Interviewer: The target is a polysaccharide export outer membrane protein from Capnocytophaga.

Target sequence: MPLYQVTVSRTVASNGIRLEPGMQVVIPTQTTTNPVSVNGGKDVIAVFQRVYGINISSIFQTLGAVLKVVKIG

Starting minibinder: SEEERILAEVKEIVRKVFPNVTATLESIEKDGEYRFYRFKASDGWEISLAVLVRGGKIVSLLLAYGKPGYSSSFENWIEALQ

This is the structural model for those sequences.
């Protein structure tokens, strides 16, 4: 079961959305493909909504430099 | 027991992901095949881990790390695992 660690690397404050550096999720994936770069990041967006209660979809296109992704499993 | 084995695996996952912090188990919740573990990290943040257990094994998991009180309800985590 592939696992991806997705970490916020710096503060984001935009469109009423606030992310803090160090926030991170570890997400299981069906494939070895980076979950930030496939399907418009839908799995990452869903997890942030479910875990943090934050809907990052409106700013997701700008988060490429903010979200650090490491495959850990 | 099965619960003790699963907890040991959960602690090892947390240690692997966060090798430089000490994580203290604060709570366990169980709903059917799902378990939800909350840890307090030595830096004051909270580590949360939901797992799906089938056949005595963890078959799916979701982990998050954030400031105290960040985590939504266990029900929301279960839905994310589905």
């Amino acid at each position: 079961m592939p696992l991806y660690q997705v970490t916020v690397s710096r503060t984001v404050a935009s469109n009423g959305i606030r992310l803090e550096p160090g926030m991170q999720v570890v997400i299981p994936t069906q494939t070895t493909t980076n979950p930030v770069s496939v399907n418009g990041g839908k799995d990452v967006i869903a997890v942030f909504q479910r875990v943090y209660g934050i809907n990052i979809s409106s700013i997701f296109q700008t988060l490429g430099a903010v979200l650090k992704v490491v495959k850990i499993g | 027991s099965e619960e003790e084995r699963i907890l040991a695996e959960v602690k090892e996952i947390v240690r692997k992901v966060f090798p430089n912090v000490t994580a203290t188990l604060e709570s366990i919740e169980k709903d059917g095949e799902y378990r939800f573990y909350r840890f307090k990290a030595s830096d004051g943040w909270e580590i949360s881990l939901a797992v799906l257990v089938r056949g005595g094994k963890i078959v799916s998991l979701l982990l998050a790390y954030g400031k105290p009180g960040y985590s939504s309800s266990f029900e929301n985590w279960i839905e994310a695992l589905q």

Designer: All structures and binding effects here are computed predictions, presumably reasonable guesses, but not measurements.

Interviewer: Is the binder predicted to be better with leucine 61 to lysine, leucine 63 to phenylalanine and tyrosine 65 to phenylalanine?

Designer: No, far worse, with no reliable placement on the target. Originally, Leu61 rests against target Met1 and Leu3, while Leu63 and Tyr65 form backbone hydrogen bonds with target Val26 and Gln24. Together, the mutations may disturb this strand pairing.

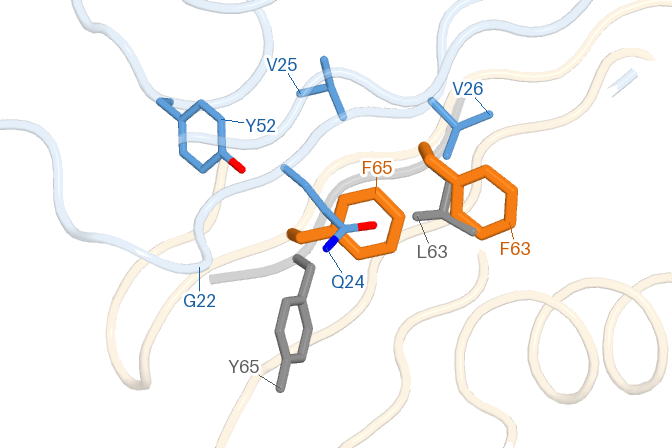
Tyrosine 65 and leucine 63 to phenylalanine, overlaid on the earlier pose near target Gln24, Val26 and Tyr52, with old side chains gray, new ones orange and target residues blue. Only one of the repeated predictions is pictured each time, with dashes for its possible hydrogen bonds; only those that persist from model to model count as bonds in the text.

Interviewer: What would you expect from lysine 16 to tyrosine, leucine 62 to tyrosine and lysine 67 to histidine?

Designer: Probably much weaker binding, and the pose becomes uncertain. Tyrosine may crowd target Val47 and Val51, where Leu62 fits, and mostly neutral histidine is unlikely to keep Lys67's salt bridge to target Glu20.

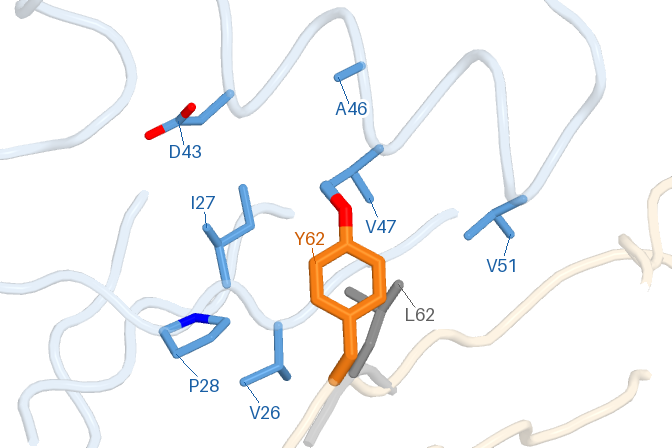
Leucine 62 to tyrosine, near target Pro28, Val47 and Val51.

Interviewer: What's the binding outcome of phenylalanine 18 to leucine?

Designer: A predicted improvement, making this the baseline. This loop position still touches target Gln24. Binder Val17 gains a backbone hydrogen bond to target Gln5, while binder Leu61 and Ala64 reach target Val26 and Tyr52. The smaller side chain may allow closer seating.

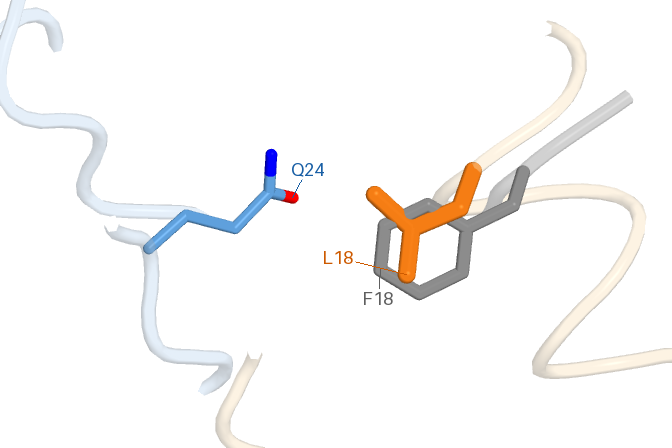
Phenylalanine 18 to leucine, beside target Gln24.

Interviewer: Is binding preserved, improved or reduced following lysine 67 to arginine, asparagine 76 to tyrosine and leucine 81 to tryptophan?

Designer: Greatly reduced in the prediction, with no dependable pose. Arginine keeps the charge facing target Glu20. Asn76 and Leu81, on the binder's second helix, only graze target Arg50 and Pro28, so the contacts don't explain the loss.

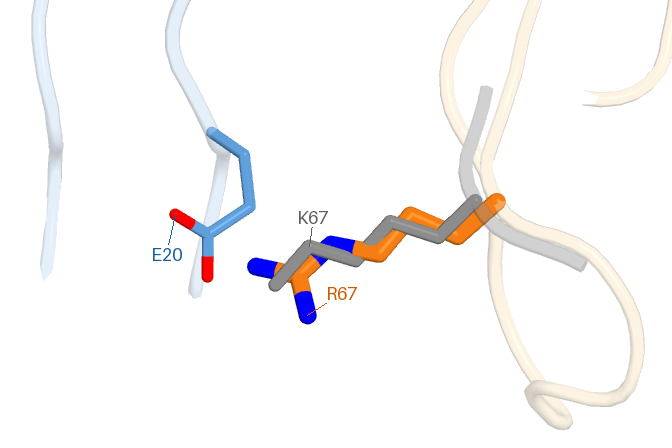
Lysine 67 to arginine, overlaid on the earlier pose beside target Glu20.

Interviewer: Does leucine 63 to isoleucine hurt or help?

Designer: It is predicted to hurt. Its backbone bond and packing with target Val26 survive, but binder Leu18, Leu61 and Ala64 lose touch with target Gln24, Val26 and Tyr52, respectively. Branching nearer the backbone may shift the strand.

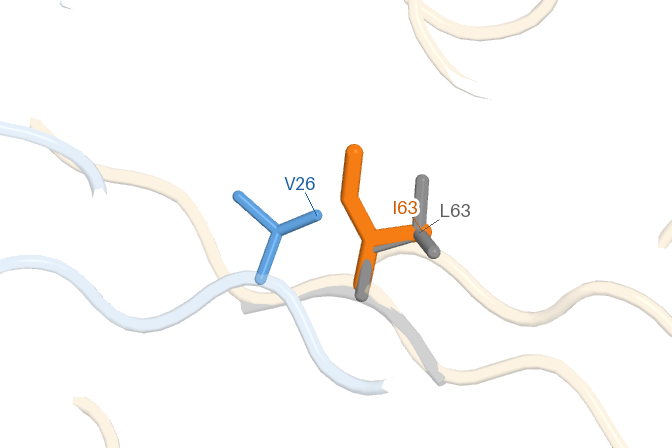
Leucine 63 to isoleucine, beside target Val26.

Interviewer: Do alanine 64 to glutamate and lysine 67 to asparagine make a better binder?

Designer: No, predicted far worse, without a convincing pose. Ala64 lies against target Val51 and Tyr52, where burying a charge is probably costly. Asparagine also cannot form the salt bridge to target Glu20.

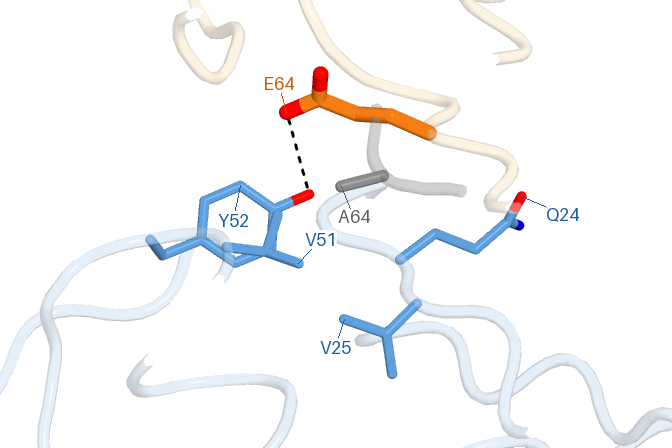
Alanine 64 to glutamate, near target Val51 and Tyr52.

Interviewer: What should valine 17 to serine, leucine 62 to methionine and tyrosine 70 to tryptophan do to binding?

Designer: Probably weaken it greatly. Ser17 keeps the backbone bond to target Gln5 but loses the packing on target Val26. Met62 retains leucine's partners, while Trp70 trades target Ile54 for Glu20. Binder Leu18, Trp45 and Leu61 also lose contacts, suggesting a looser fit.

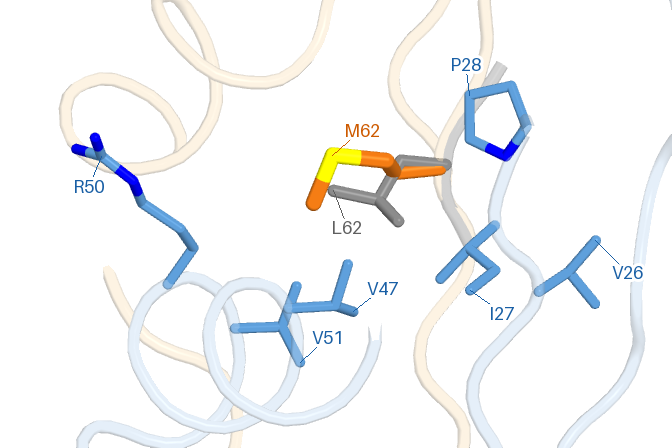
Leucine 62 to methionine, near target Val47 and Val51.

Interviewer: What's the outcome of alanine 64 to isoleucine, tyrosine 65 to glutamine and glutamate 79 to arginine?

Designer: A large predicted reduction, leaving the pose unresolved. Isoleucine may crowd target Val51 and Tyr52, and glutamine removes the ring lying over target Gly22 and Gln24. Arg79 replaces a salt bridge to target Arg50 with likely repulsion.

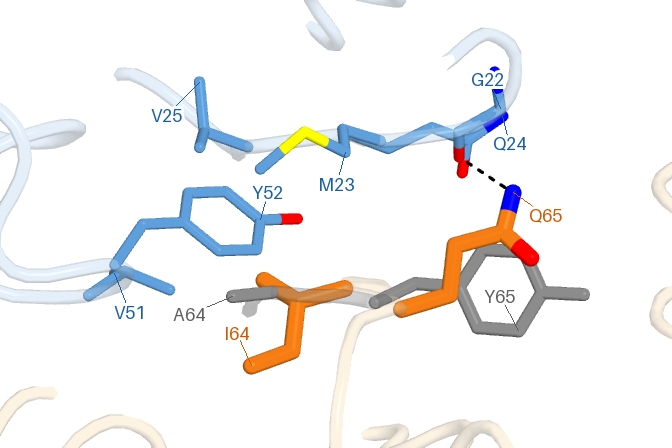
Tyrosine 65 to glutamine and alanine 64 to isoleucine, near target Gln24, Val51 and Tyr52.

Interviewer: Is binding preserved, improved or reduced after leucine 63 to isoleucine, tyrosine 70 to glutamate and asparagine 76 to serine?

Designer: Sharply reduced, as modelled, although Ser76 gains a hydrogen bond to target Arg50's backbone. Glu70 keeps target Tyr52 but loses Met23 and Ile54, and target Glu20 may repel it. Ile63 is already unfavorable alone.

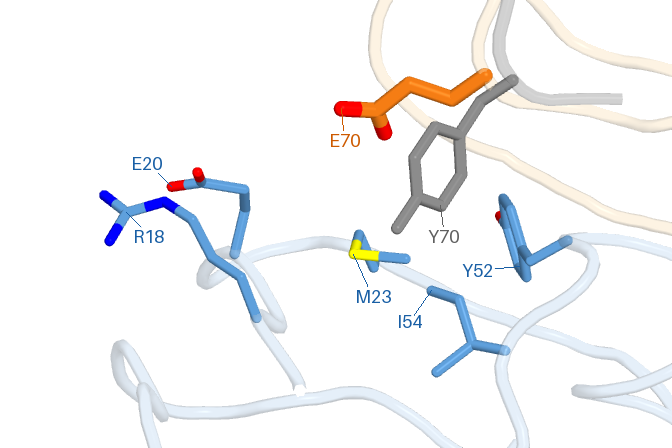
Tyrosine 70 to glutamate, near target Glu20, Met23, Tyr52 and Ile54.

Interviewer: Say whether glycine 66 to alanine with tyrosine 70 to arginine hurts or helps.

Designer: The pair is predicted to help, and joins the baseline. Ala66's methyl adds packing against target Met23 and Tyr52. In the following loop, Arg70 keeps target Tyr52, forms a salt bridge with target Glu20 and hydrogen bonds to target Arg18's backbone. Together, these gains apparently outweigh some lost packing on target Gln24 and Val51.

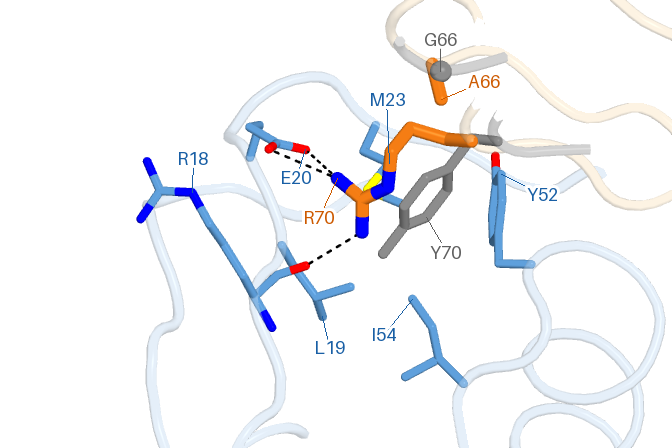
Tyrosine 70 to arginine and glycine 66 to alanine, near target Arg18, Glu20, Met23 and Tyr52.

Interviewer: Is the design with lysine 40 to arginine better?

Designer: No, predicted comparable, so Lys40 stays. Neither side chain on the binder's second strand consistently reaches the target.

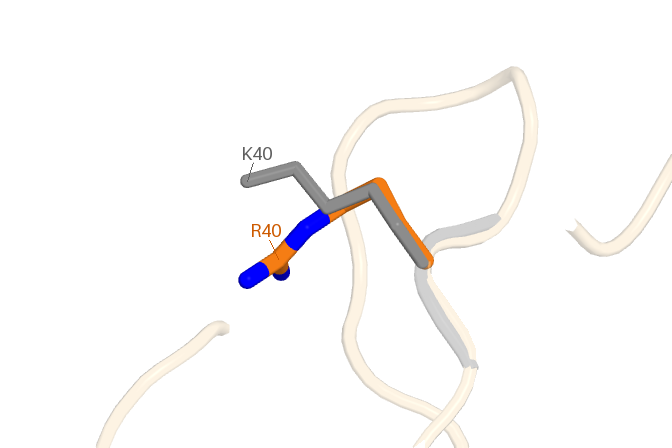
Lysine 40 to arginine, with no target residue nearby.

Interviewer: What do you expect from leucine 63 to valine, tyrosine 65 to alanine and arginine 70 to leucine?

Designer: Probably far weaker binding, and no trustworthy pose emerges. The smaller strand residues likely cover target Val26 and Gln24 less well, and leucine cannot reproduce Arg70's polar contacts.

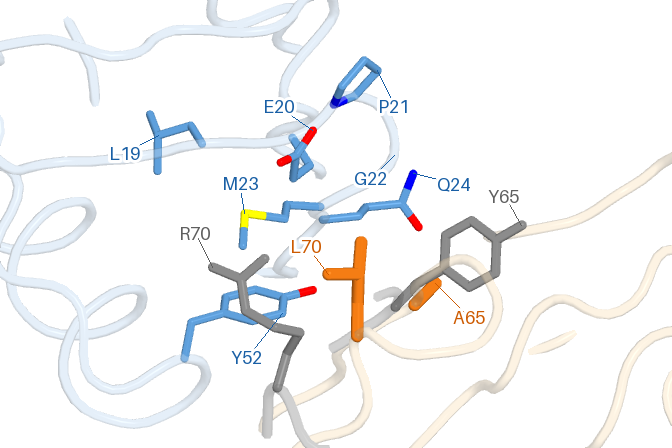
Arginine 70 to leucine and tyrosine 65 to alanine, near target Glu20, Gln24 and Tyr52.

Interviewer: What's the binding outcome of leucine 62 to tryptophan?

Designer: A predicted reduction. The ring keeps target Pro28 but exchanges Val47 for Arg50, and binder Glu79 loses its salt bridge to that arginine. Despite new contacts elsewhere, the bulk may displace a useful charge pair.

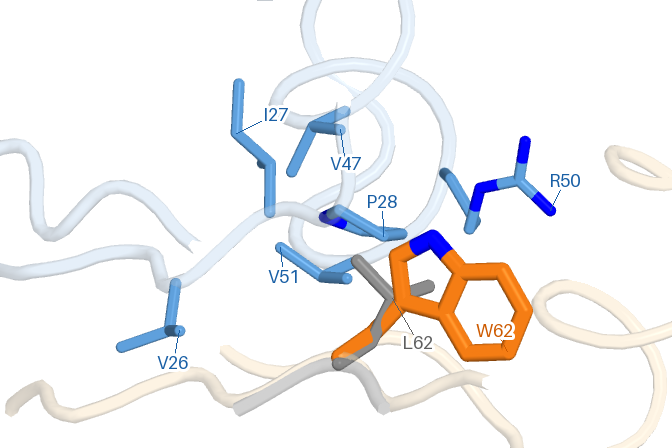
Leucine 62 to tryptophan, near target Pro28, Val47 and Arg50.

Interviewer: Is binding preserved, improved or reduced with leucine 62 to tryptophan, arginine 70 to aspartate and serine 71 to isoleucine?

Designer: Predicted to be greatly reduced. Trp62 loses target Val47, and Asp70 gives up the links to target Arg18 and Glu20. Ile71 meets target Tyr52 and binder Lys67 bridges to target Glu20, apparently without compensating.

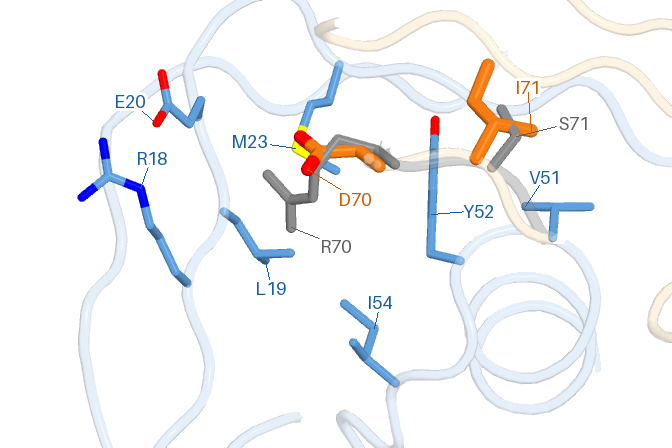
Arginine 70 to aspartate and serine 71 to isoleucine, near target Arg18, Glu20 and Tyr52.

Interviewer: Does phenylalanine 74 to methionine hurt or help?

Designer: Neither, by prediction, so the baseline stands. This second-helix position makes no lasting target contact with either side chain.

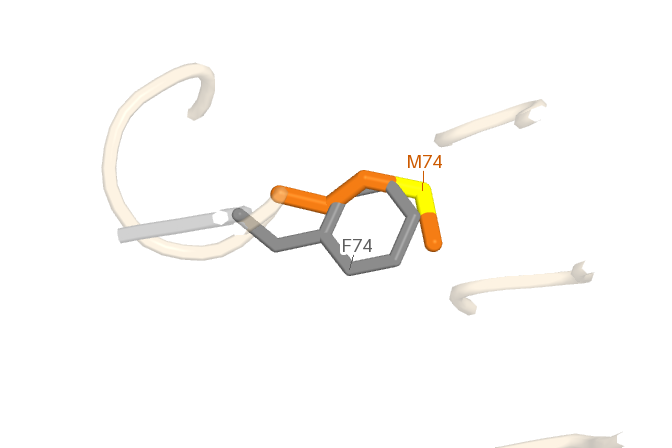
Phenylalanine 74 to methionine, with no target residue nearby.

Interviewer: Do leucine 63 to phenylalanine and lysine 67 to arginine give a better binder?

Designer: No, predicted worse. Phe63 keeps its contacts with target Val26, Arg67 gains a salt bridge to target Glu20, and packing on target Val51 returns. Binder Tyr65 loses target Gly22, but the contacts offer no clear explanation.

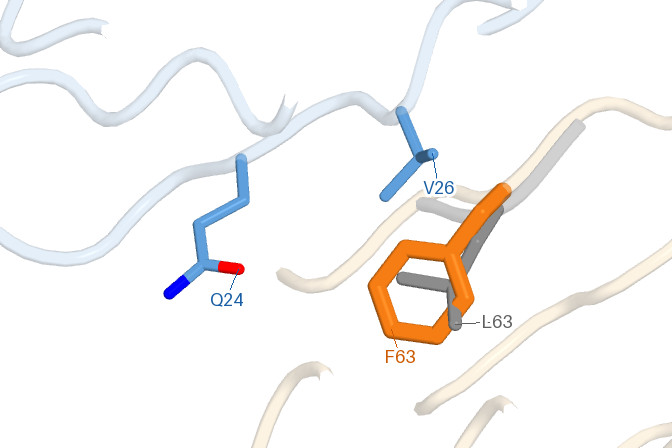
Leucine 63 to phenylalanine, near target Gln24 and Val26.

Interviewer: What would isoleucine 13 to leucine, phenylalanine 36 to leucine and phenylalanine 74 to methionine do to binding?

Designer: Probably strengthen it, and all three enter the baseline. None steadily touches the target, yet binder Leu62, Ala64 and Ser72 gain packing on target Val51, while Ser72 loses a hydrogen bond there. Repacking within the binder may adjust the fit.

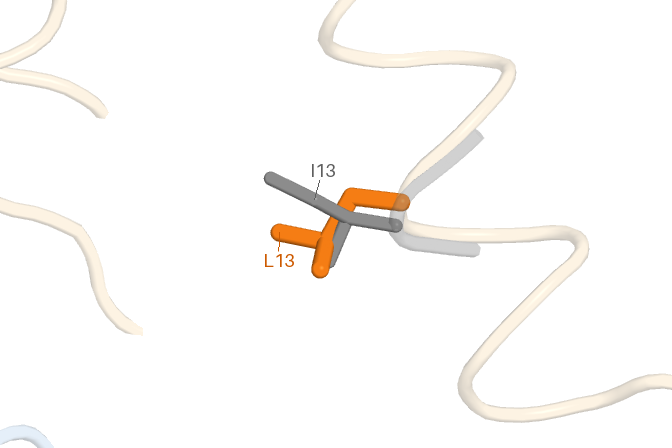
Isoleucine 13 to leucine, with no target residue nearby.

Interviewer: What's the outcome of valine 59 to isoleucine and leucine 62 to methionine?

Designer: No meaningful predicted shift, so neither is kept. Position 59 still only brushes target Met1. Met62 keeps target Val47 and swaps Ile27 and Val51 for Pro28, perhaps an even hydrophobic trade.

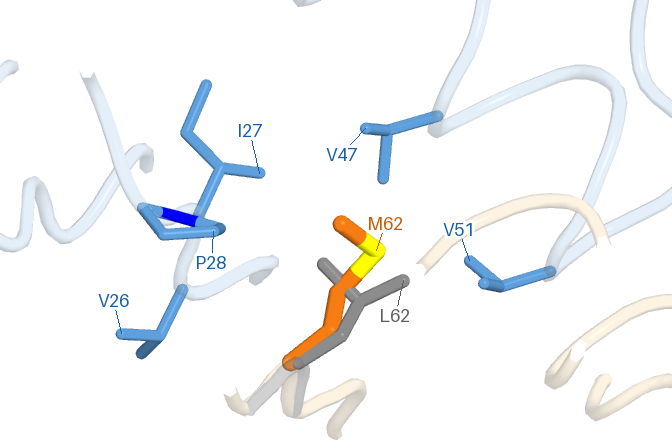
Leucine 62 to methionine, near target Ile27, Pro28, Val47 and Val51.

Interviewer: Which design is best overall?

Designer: The one carrying Leu13, Leu18, Leu36, Ala66, Arg70 and Met74. It is predicted to bind far better than the start, with a confidently modelled interface.

Its sequence: SEEERILAEVKELVRKVLPNVTATLESIEKDGEYRLYRFKASDGWEISLAVLVRGGKIVSLLLAYAKPGRSSSMENWIEALQ

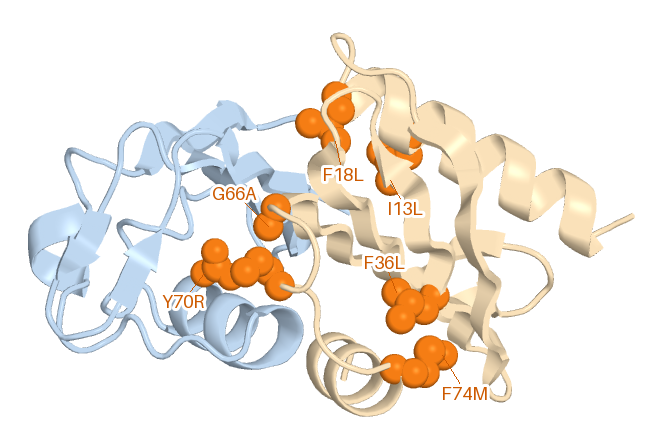
The final complex, with the target pale blue, the binder pale orange and mutated side chains as orange spheres.

Interviewer: What does this target want from a binder?

Designer: The predictions favor a binder strand whose Leu63 and Tyr65 pair backbones with target Val26 and Gln24. Along it, they favor leucine or methionine at 62 against target Val47, and small alanines at 64 and 66 against target Val51, Tyr52 and Met23. Around it, they favor leucine over phenylalanine at 18, and complementary charges: Arg70, introduced alongside Ala66, facing target Glu20, and Glu79 facing target Arg50.

They disfavor tryptophan at 62 and isoleucine at 63. Bulk or charge at 64, acids at 70 and replacements for Tyr65 also look risky, though that evidence comes only from combined mutations.